Biochemist: The target is bacterial alcohol dehydrogenase 2: MAFNNASLGYVHAIAHQYGGYYNLPHGVCNAILLPAVQEFNAKVAAKQLKDCAKFMGVDVSGMSDDEGAAACIAAIRKLSADVNIPKGFTELGAKEEDFDILATNALKDACGATNPIQATHDEIKAILAKVM

The starting minibinder is: PSLSSWSESEKEAVYFVFVILADNLQYLVEKARRSDDDDDDDEFIDIVKKFIKAFLRIAINIIDSFIRNDDDDDDD

The two are predicted to dock like this:
């Protein structure tokens, strides 16, 4: 599994849906989705995320792979906050009533095929909820 | 000195760290294009400074990790 290619699969697949449905810039959608999608990917990529945390400056010595992955997600979220990336899509006009169609269309997007783990419709909706 | 400073998984992780930085940079470029008054310029400059500081800190950590791996191999 090529982690560097696969880690953007659902980031892009879901970002396309927010961009198309709400007419939002692709970059802001990617940036909001990045930590939440990696949190989902940690189910199978925790060691790789721990390595990312190390290179982002976290002392991961003594951490489990799961602890290191959580540290990576936290580091991504801190960077996002420092540069004023919006915390979620609610302030950009997204609504929970749209989750079903967003998730359905995200699962049809070809970019998701490379994601390290494949998500169900409910798992995509869980990611959408986390990024509100 | 060792010819192998990082494992394949570490090389992939460094690559993904740069993907994270590029993602944040794309957001900043889009924000710069949408700025429409003088107050936005001052706020944007602060945000760019924060990004540059984070980028440099991460780059130094990557370089230091590479140097430490080489130092660990010198005693063989």
């Amino acid at each position: 599994m090529a982690f560097n290619n696969a880690s953007l699969g659902y980031v892009h697949a879901i970002a396309h849906q927010y961009g198309g449905y709400y007419n939002l810039p692709h970059g802001v959608c990617n940036a909001i989705l990045l930590p939440a999608v990696q949190e989902f990917n940690a189910k199978v990529a925790a060691k790789q995320l721990k390595d990312c945390a190390k290179f982002m400056g976290v002392d991961v010595s003594g951490m489990s792979d799961d602890e290191g992955a959580a540290a990576c997600i936290a580091a991504i979220r801190k960077l996002s906050a420092d540069v004023n990336i919006p915390k979620g899509f609610t302030e950009l006009g997204a609504k929970e009533e749209d989750f079903d169609i967003l998730a359905t269309n995200a699962l049809k997007d070809a970019c998701g095929a490379t994601n390290p783990i494949q998500a169900t419709h409910d798992e995509i909706k869980a990611i959408l909820a986390k990024v509100m | 000195p060792s010819l192998s400073s990082w494992s394949e998984s570490e090389k992939e992780a460094v690559y993904f760290v740069f993907v994270i930085l590029a993602d944040n940079l794309q957001y900043l470029v889009e924000k710069a294009r949408r700025s429409d008054d003088d107050d936005d310029d001052d706020e944007f400059i602060d945000i760019v400074k924060k990004f540059i500081k984070a980028f440099l800190r991460i780059a130094i950590n990557i370089i230091d990790s590479f140097i430490r791996n080489d130092d660990d191999d010198d005693d063989d």

Structural biologist: Every structure and outcome here is computed rather than measured.

Biochemist: For the first trial, rate Val14 to Ala, Phe16 to Leu, Val17 to Ala and Ile52 to Leu in the binder.

Structural biologist: Very harmful, by prediction, with no credible binding pose. Val14, Phe16 and Val17, on helix 1, cover target residues including Phe55, Phe3 and Met56, so shrinking them together probably strips away hydrophobic packing. The starting design remains the template, our best so far.

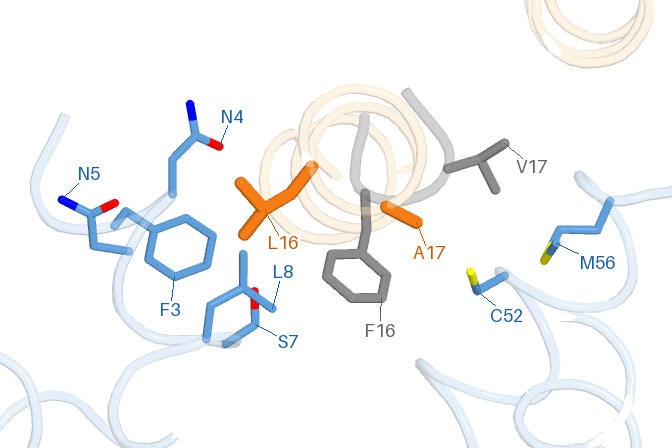
Phe16 to Leu and Val17 to Ala near target Phe3, Cys52 and Met56, with old side chains gray, new ones orange and target residues blue. These views use one predicted model apiece and draw its polar contacts as dashes; a bond that most other predictions lack is treated as absent in the text.

Biochemist: I only have budget for better binders. Do Ala13 to Val, Ile20 to Met, Leu21 to Ile and Ile58 to Trp qualify?

Structural biologist: They don't; predicted binding collapses, leaving no reliable pose. Ala13 sits against target Asp51, Cys52 and Phe55, while Ile20 and Ile58 share target Met56. Extra bulk may crowd these spots.

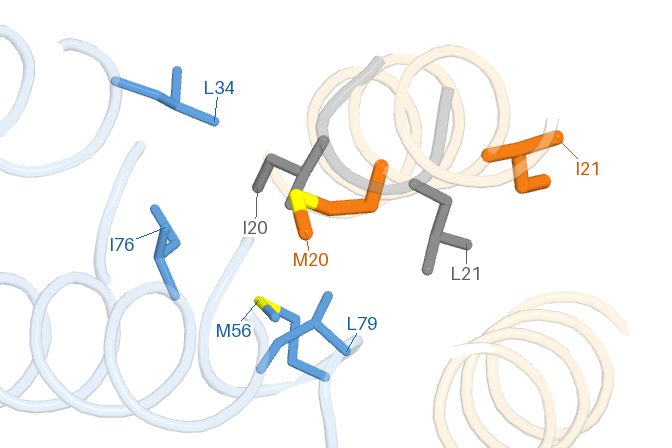
Ile20 to Met and Leu21 to Ile, overlaid on the template's pose, near target Leu34, Met56, Ile76 and Leu79.

Biochemist: I'm thinking about Leu28 to Met with Glu30 to Asp. Worth it?

Structural biologist: Probably not; predicted binding falls steeply, and placement becomes uncertain. Glu30 hydrogen-bonds to the backbone of target Gly27 and Val28, and Asp has less reach. Leu28 only grazes target Val83, so contacts say little about its role.

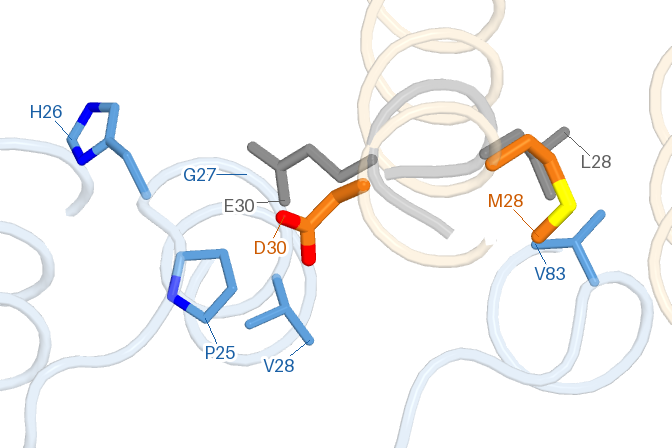
Glu30 to Asp and Leu28 to Met, overlaid on the template's pose, near target Gly27, Val28 and Val83.

Biochemist: Should I expect a boost from Ala13 to Ile, Val17 to Thr, Val19 to Ala and Tyr27 to Phe?

Structural biologist: No, expect a sharp decline, with no dependable pose. Phe lacks the hydroxyl that presumably bonds Tyr27 to target Asn84's backbone, Thr brings polarity beside target Met56, and Ala offers target Leu8 less surface. Any could matter, as could crowding at position 13.

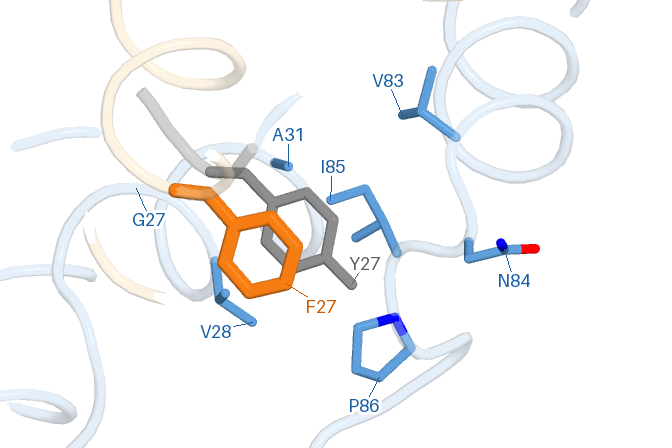
Tyr27 to Phe near target Val28, Asn84, Ile85 and Pro86.

Biochemist: Is the interaction reinforced by Ala13 to Val, Phe16 to Tyr, Tyr27 to Trp and Glu30 to Tyr?

Structural biologist: No, it's predicted to be badly undermined, with no settled pose. Every replacement is larger, and Glu30's carboxylate no longer serves the target's backbone. The causes can't be separated.

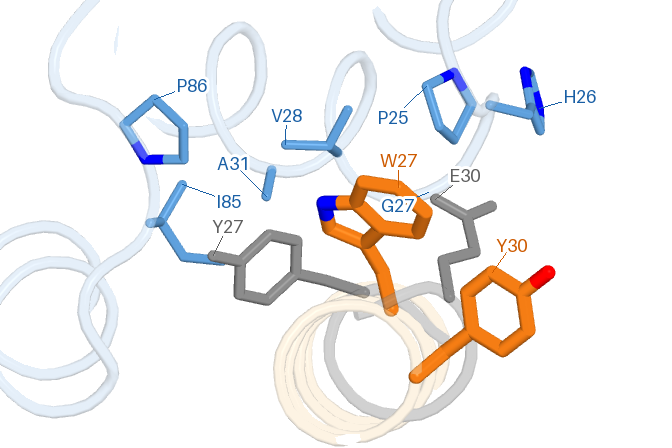
Tyr27 to Trp and Glu30 to Tyr near target Gly27, Val28 and Ile85.

Biochemist: Should I prioritize Glu30 to Asp with Ser65 to Ala?

Structural biologist: No particular reason; predicted binding is about unchanged, so the template stays. Asp30 keeps the backbone bond to target Gly27 but loses the one to Val28. Ala65, like Ser, touches target Phe55. Asp being tolerated here casts suspicion on Leu28 to Met earlier.

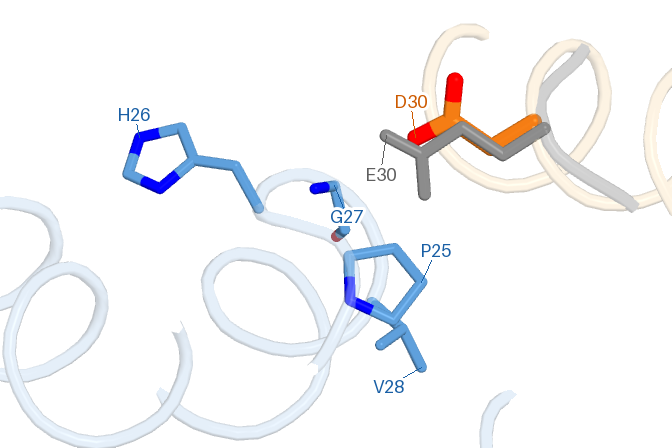
Glu30 to Asp near target Gly27 and Val28.

Biochemist: How would you rate Val17 to Ala with Asn24 to Thr?

Structural biologist: Very harmful, most likely; the prediction finds no convincing pose. Val17 rests on target Cys52 and Met56, and Asn24 on target Leu79. Ala17 may leave a hydrophobic gap, though it isn't tested alone.

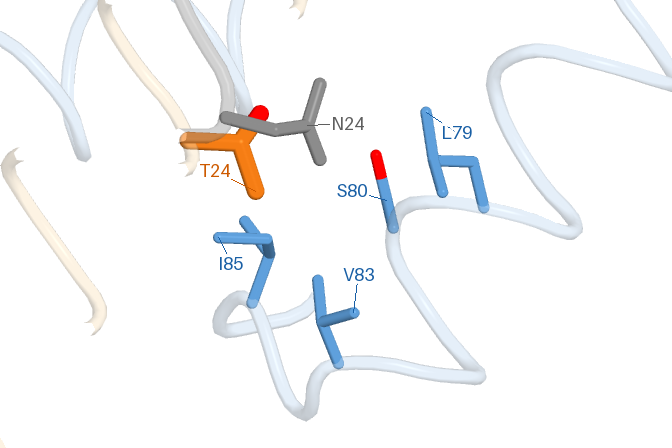
Asn24 to Thr near target Leu79 and Val83.

Biochemist: Do Ala13 to Phe, Tyr15 to Met, Glu30 to Leu and Ile62 to Val earn a place in my budget?

Structural biologist: They don't; computed binding plunges, without a trustworthy pose. A ring may not fit between position 13 and target Cys52, and Leu30's side chain can't hydrogen-bond. Tyr15's contact with target Asn4 and Ile62's with target Phe55 are also at risk.

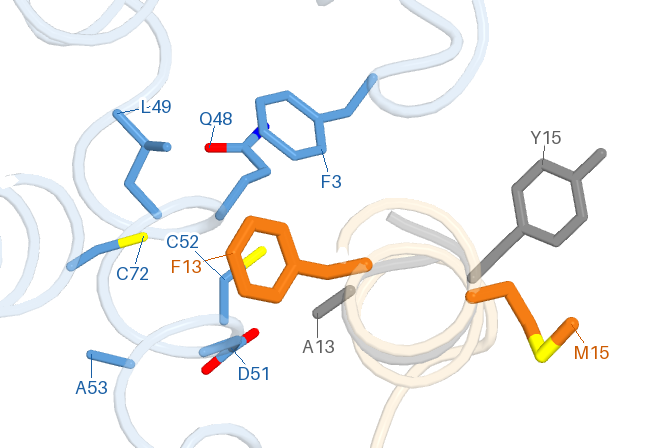
Ala13 to Phe and Tyr15 to Met, overlaid on the template's pose, near target Phe3, Asp51 and Cys52.

Biochemist: What about Glu12 to Gly, Tyr27 to Arg, Arg34 to Tyr and Ile58 to Val? Worth it?

Structural biologist: Probably not; a large loss is predicted, with no clear pose. Arg27 replaces a ring lying against target Val28, Ile85 and Pro86 with a charge, plausibly a poor match. Gly12 could also loosen helix 1.

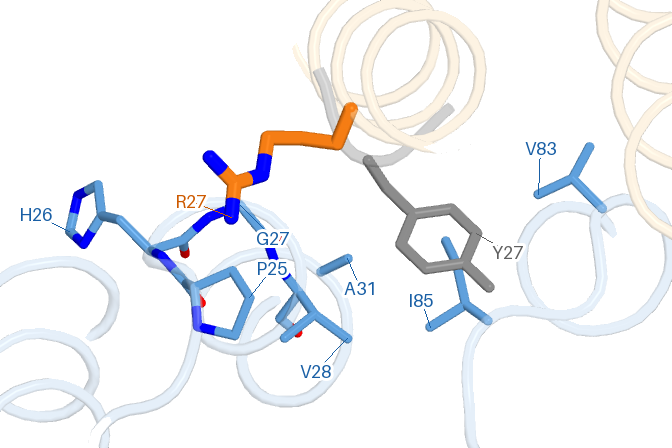
Tyr27 to Arg, overlaid on the template's pose, near target Val28 and Ile85.

Biochemist: Should Glu10 to Gln with Asp23 to Ile boost binding?

Structural biologist: Yes, a boost is predicted, and this becomes the template. Gln10 stays on target Phe55 but gives up the salt bridge to target Lys54. Ile23, like Asp, meets target Asn30, Ala31 and Leu34. Removing a charge from that largely nonpolar patch plausibly helps, though neither mutation is isolated.

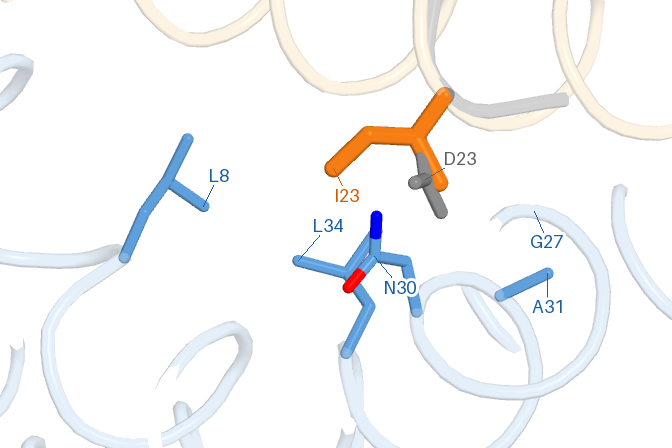
Asp23 to Ile near target Asn30, Ala31 and Leu34.

Biochemist: Are Glu12 to Leu and Ser65 to Tyr likely to reinforce the interaction?

Structural biologist: No, it's predicted to stay about as it is. Leu12 gains packing on target Phe3, and Tyr65 adds target Lys54 to Phe55. But binder Phe16 loses target Phe3, Asn4 and Leu8, perhaps cancelling the gains. Neither mutation is kept.

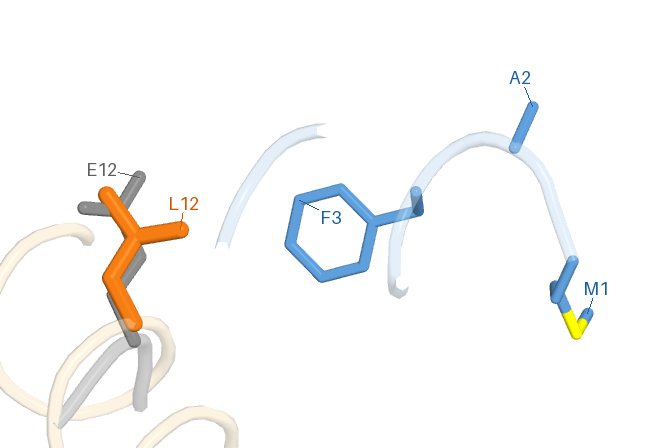
Glu12 to Leu near target Met1, Ala2 and Phe3.

Biochemist: Should I prioritize Gln10 to Trp, Glu12 to Phe, Tyr15 to Met and Val17 to Phe?

Structural biologist: No, deprioritize them; predicted binding falls drastically, and the pose is unresolved. Phe may be too large for Val17's place against target Cys52 and Met56, but the other mutations could contribute.

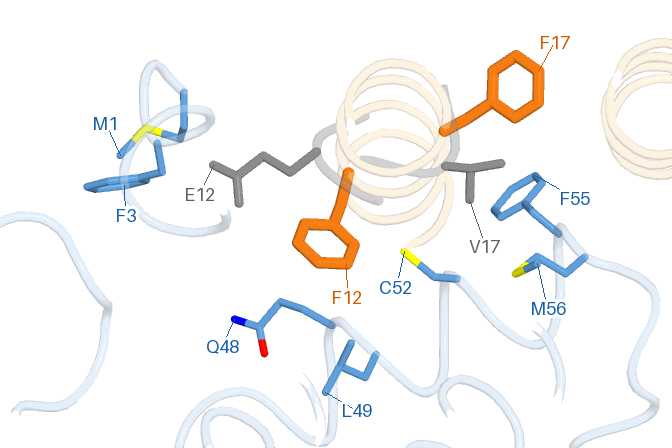
Glu12 to Phe and Val17 to Phe near target Phe3, Cys52 and Met56.

Biochemist: Rate Ile23 to His with Asn24 to Tyr.

Structural biologist: Harmful, the prediction says. His23 hydrogen-bonds to target His12, and Tyr24 to target Ser80 and Ile76's backbone. Yet position 23 loses target Ala31 and Leu34, and binder Ile20 loses target Met56. The new bonds apparently don't repay the lost packing.

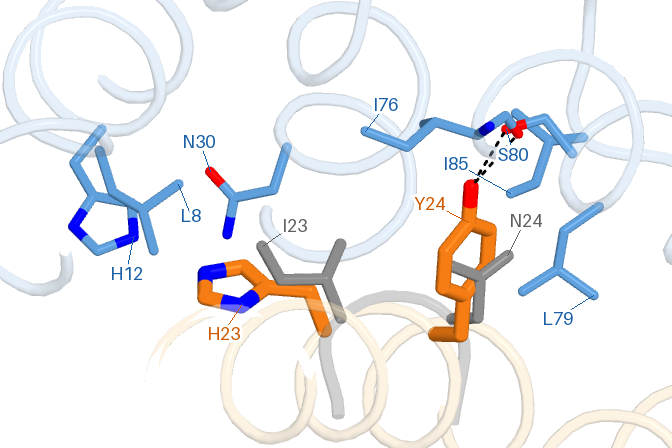
Asn24 to Tyr and Ile23 to His near target His12, Asn30, Ile76 and Ser80.

Biochemist: Do Asn24 to Thr, Ile47 to Ser, Ser65 to Gln and Asp73 to Arg qualify for my budget?

Structural biologist: They qualify; predicted binding goes up, and the template takes all four. Thr24 adds target Val83 to Leu79. On helix 2, Ile47 only leaned on target Val83 and Asn84, whereas Ser47 hydrogen-bonds to Val83's backbone and to Asn84. Gln65 adds target Lys54, and Arg73 makes no lasting contact. Credit can't be divided, but Thr24's presence points to Ala17 as the problem in their earlier pairing.

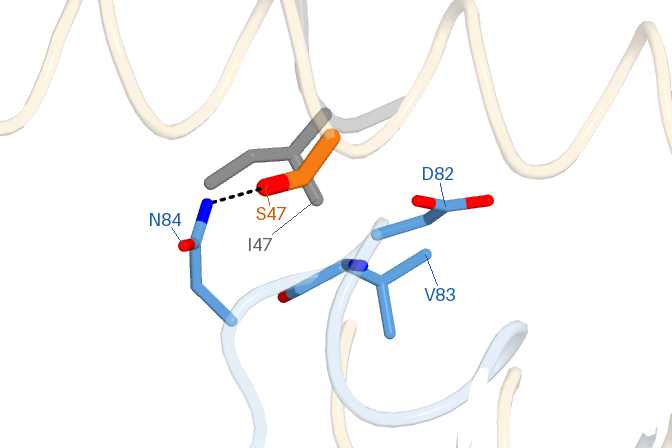
Ile47 to Ser near target Asp82, Val83 and Asn84.

Biochemist: I'm considering Glu8 to Asp with Arg34 to Lys. Worth it?

Structural biologist: Not for binding; little change is expected, and the template stands. Both keep their charge and lie outside the main interface, with Lys34 just brushing target Pro25.

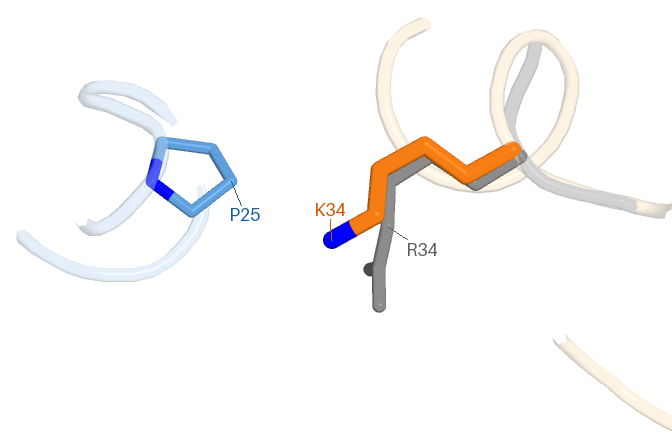
Arg34 to Lys near target Pro25.

Biochemist: Should I expect a boost from Glu30 to Gly with Phe51 to His?

Structural biologist: No, expect a steep decline, with no believable pose. Gly removes the side chain that bonds to target Gly27 and Val28. Phe51 hardly reaches target Leu79 and Val83, though a polar ring there might disturb the binder's own packing.

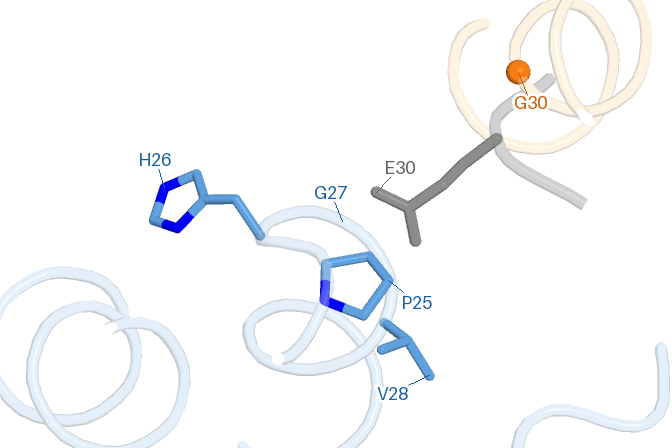
Glu30 to Gly, overlaid on the template's pose, near target Pro25, Gly27 and Val28.

Biochemist: Would Ser9 to Ala, Glu12 to Arg, Tyr15 to His and Tyr27 to Trp reinforce the interaction?

Structural biologist: No, the prediction leaves it much the same, so we keep the template. Trp27 preserves the ring's packing, with its backbone bond moving from target Asn84 to Val83. His15 hydrogen-bonds to target Asn4, while Arg12 loses target Ala2. Trp27 alone probably doesn't explain the earlier loss involving it.

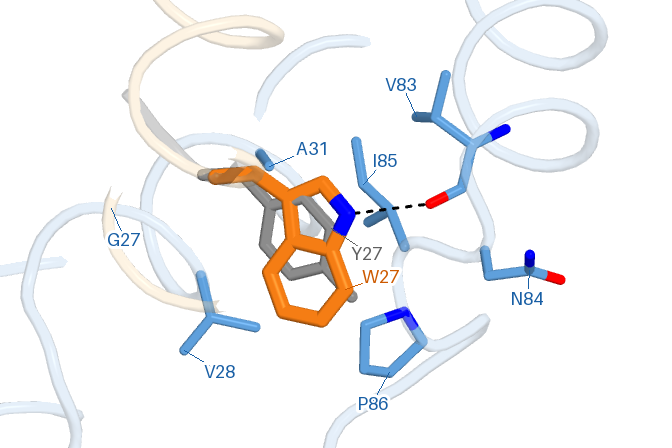
Tyr27 to Trp near target Val28, Val83, Asn84 and Pro86.

Biochemist: Should I prioritize Ala13 to Gly, Phe16 to Leu, Asp42 to Glu and Ser47 to Ala?

Structural biologist: No particular reason; computed binding is roughly level, and none is kept. Gly13 retains only light contact. Leu16 keeps target Cys52 and gains Leu49, but loses Phe3 and its neighbours. Ala47 forfeits Ser's hydrogen bonds, while new ones from binder Ser9 and Gln10 to target Asp51 may compensate.

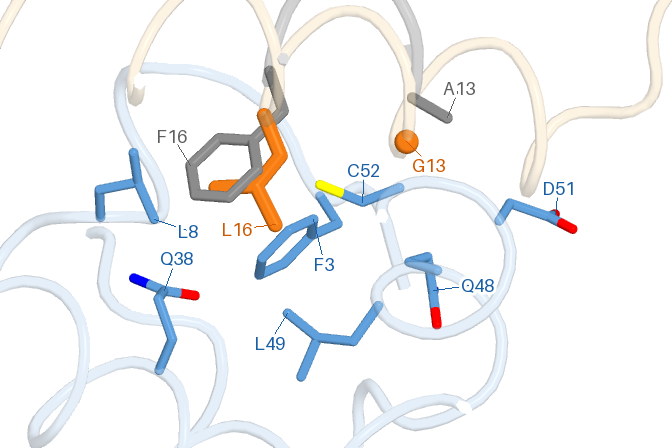
Phe16 to Leu and Ala13 to Gly near target Phe3, Leu49, Asp51 and Cys52.

Biochemist: How do you rate Ser4 to Glu with Val19 to Asp?

Structural biologist: Very harmful, by prediction. Position 4 stays clear of the target. Asp19 still touches target Leu8, but puts a charge against a hydrophobic side chain, the likelier cause.

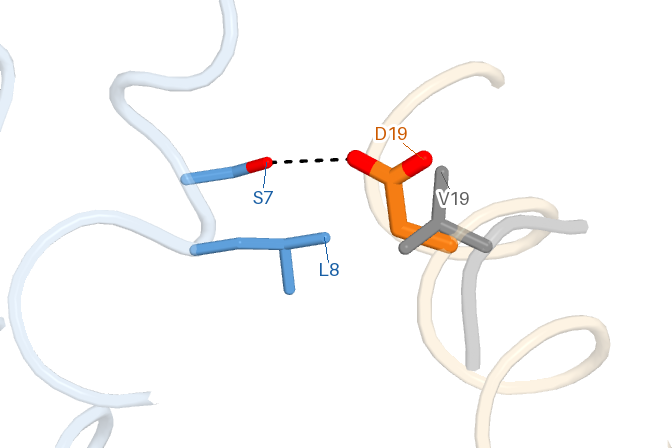
Val19 to Asp near target Ser7 and Leu8.

Biochemist: Which design comes out best overall?

Structural biologist: The template carrying Glu10 to Gln, Asp23 to Ile, Asn24 to Thr, Ile47 to Ser, Ser65 to Gln and Asp73 to Arg. It's predicted to bind far better than the start, with a confidently modelled interface: PSLSSWSESQKEAVYFVFVILAITLQYLVEKARRSDDDDDDDEFIDSVKKFIKAFLRIAINIIDQFIRNDDDRDDD

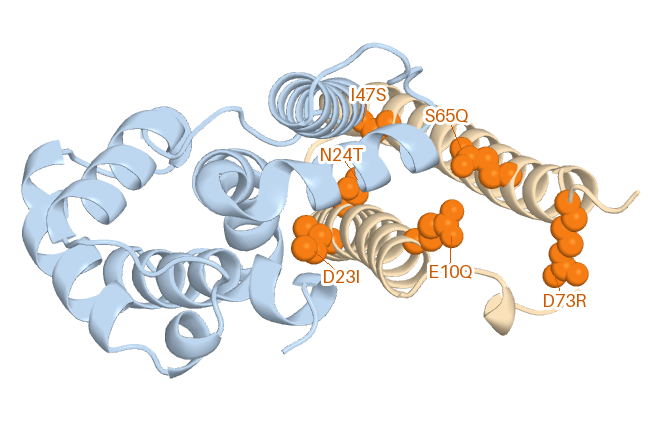
The final complex, with the target pale blue, the binder pale orange and side chains that differ from the start as orange spheres.

Biochemist: So what does this target want from a binder?

Structural biologist: The predictions favor a nonpolar face on helix 1: Val17 and Ile20 against target Met56, Val19 against target Leu8, and Ile23 against target Ala31 and Leu34. Position 13 seems to need a small residue, while 16 accepts Phe or Leu. Binder Trp6, Val14 and Ile62 help surround target Phe55.

Further along, they favor Tyr or Trp at 27 against target Ile85 and Pro86, and Glu or Asp at 30 for the backbone at target Gly27. Thr24 and Ser47 suit target Val83, although Ser47's hydrogen bonds appear dispensable.

They disfavor enlarging Ala13, replacing Val17, putting charge at 19 or 27, removing the acid at 30, and trading hydrophobic packing for hydrogen bonds. These mutations all come in combinations, so each preference is an inference.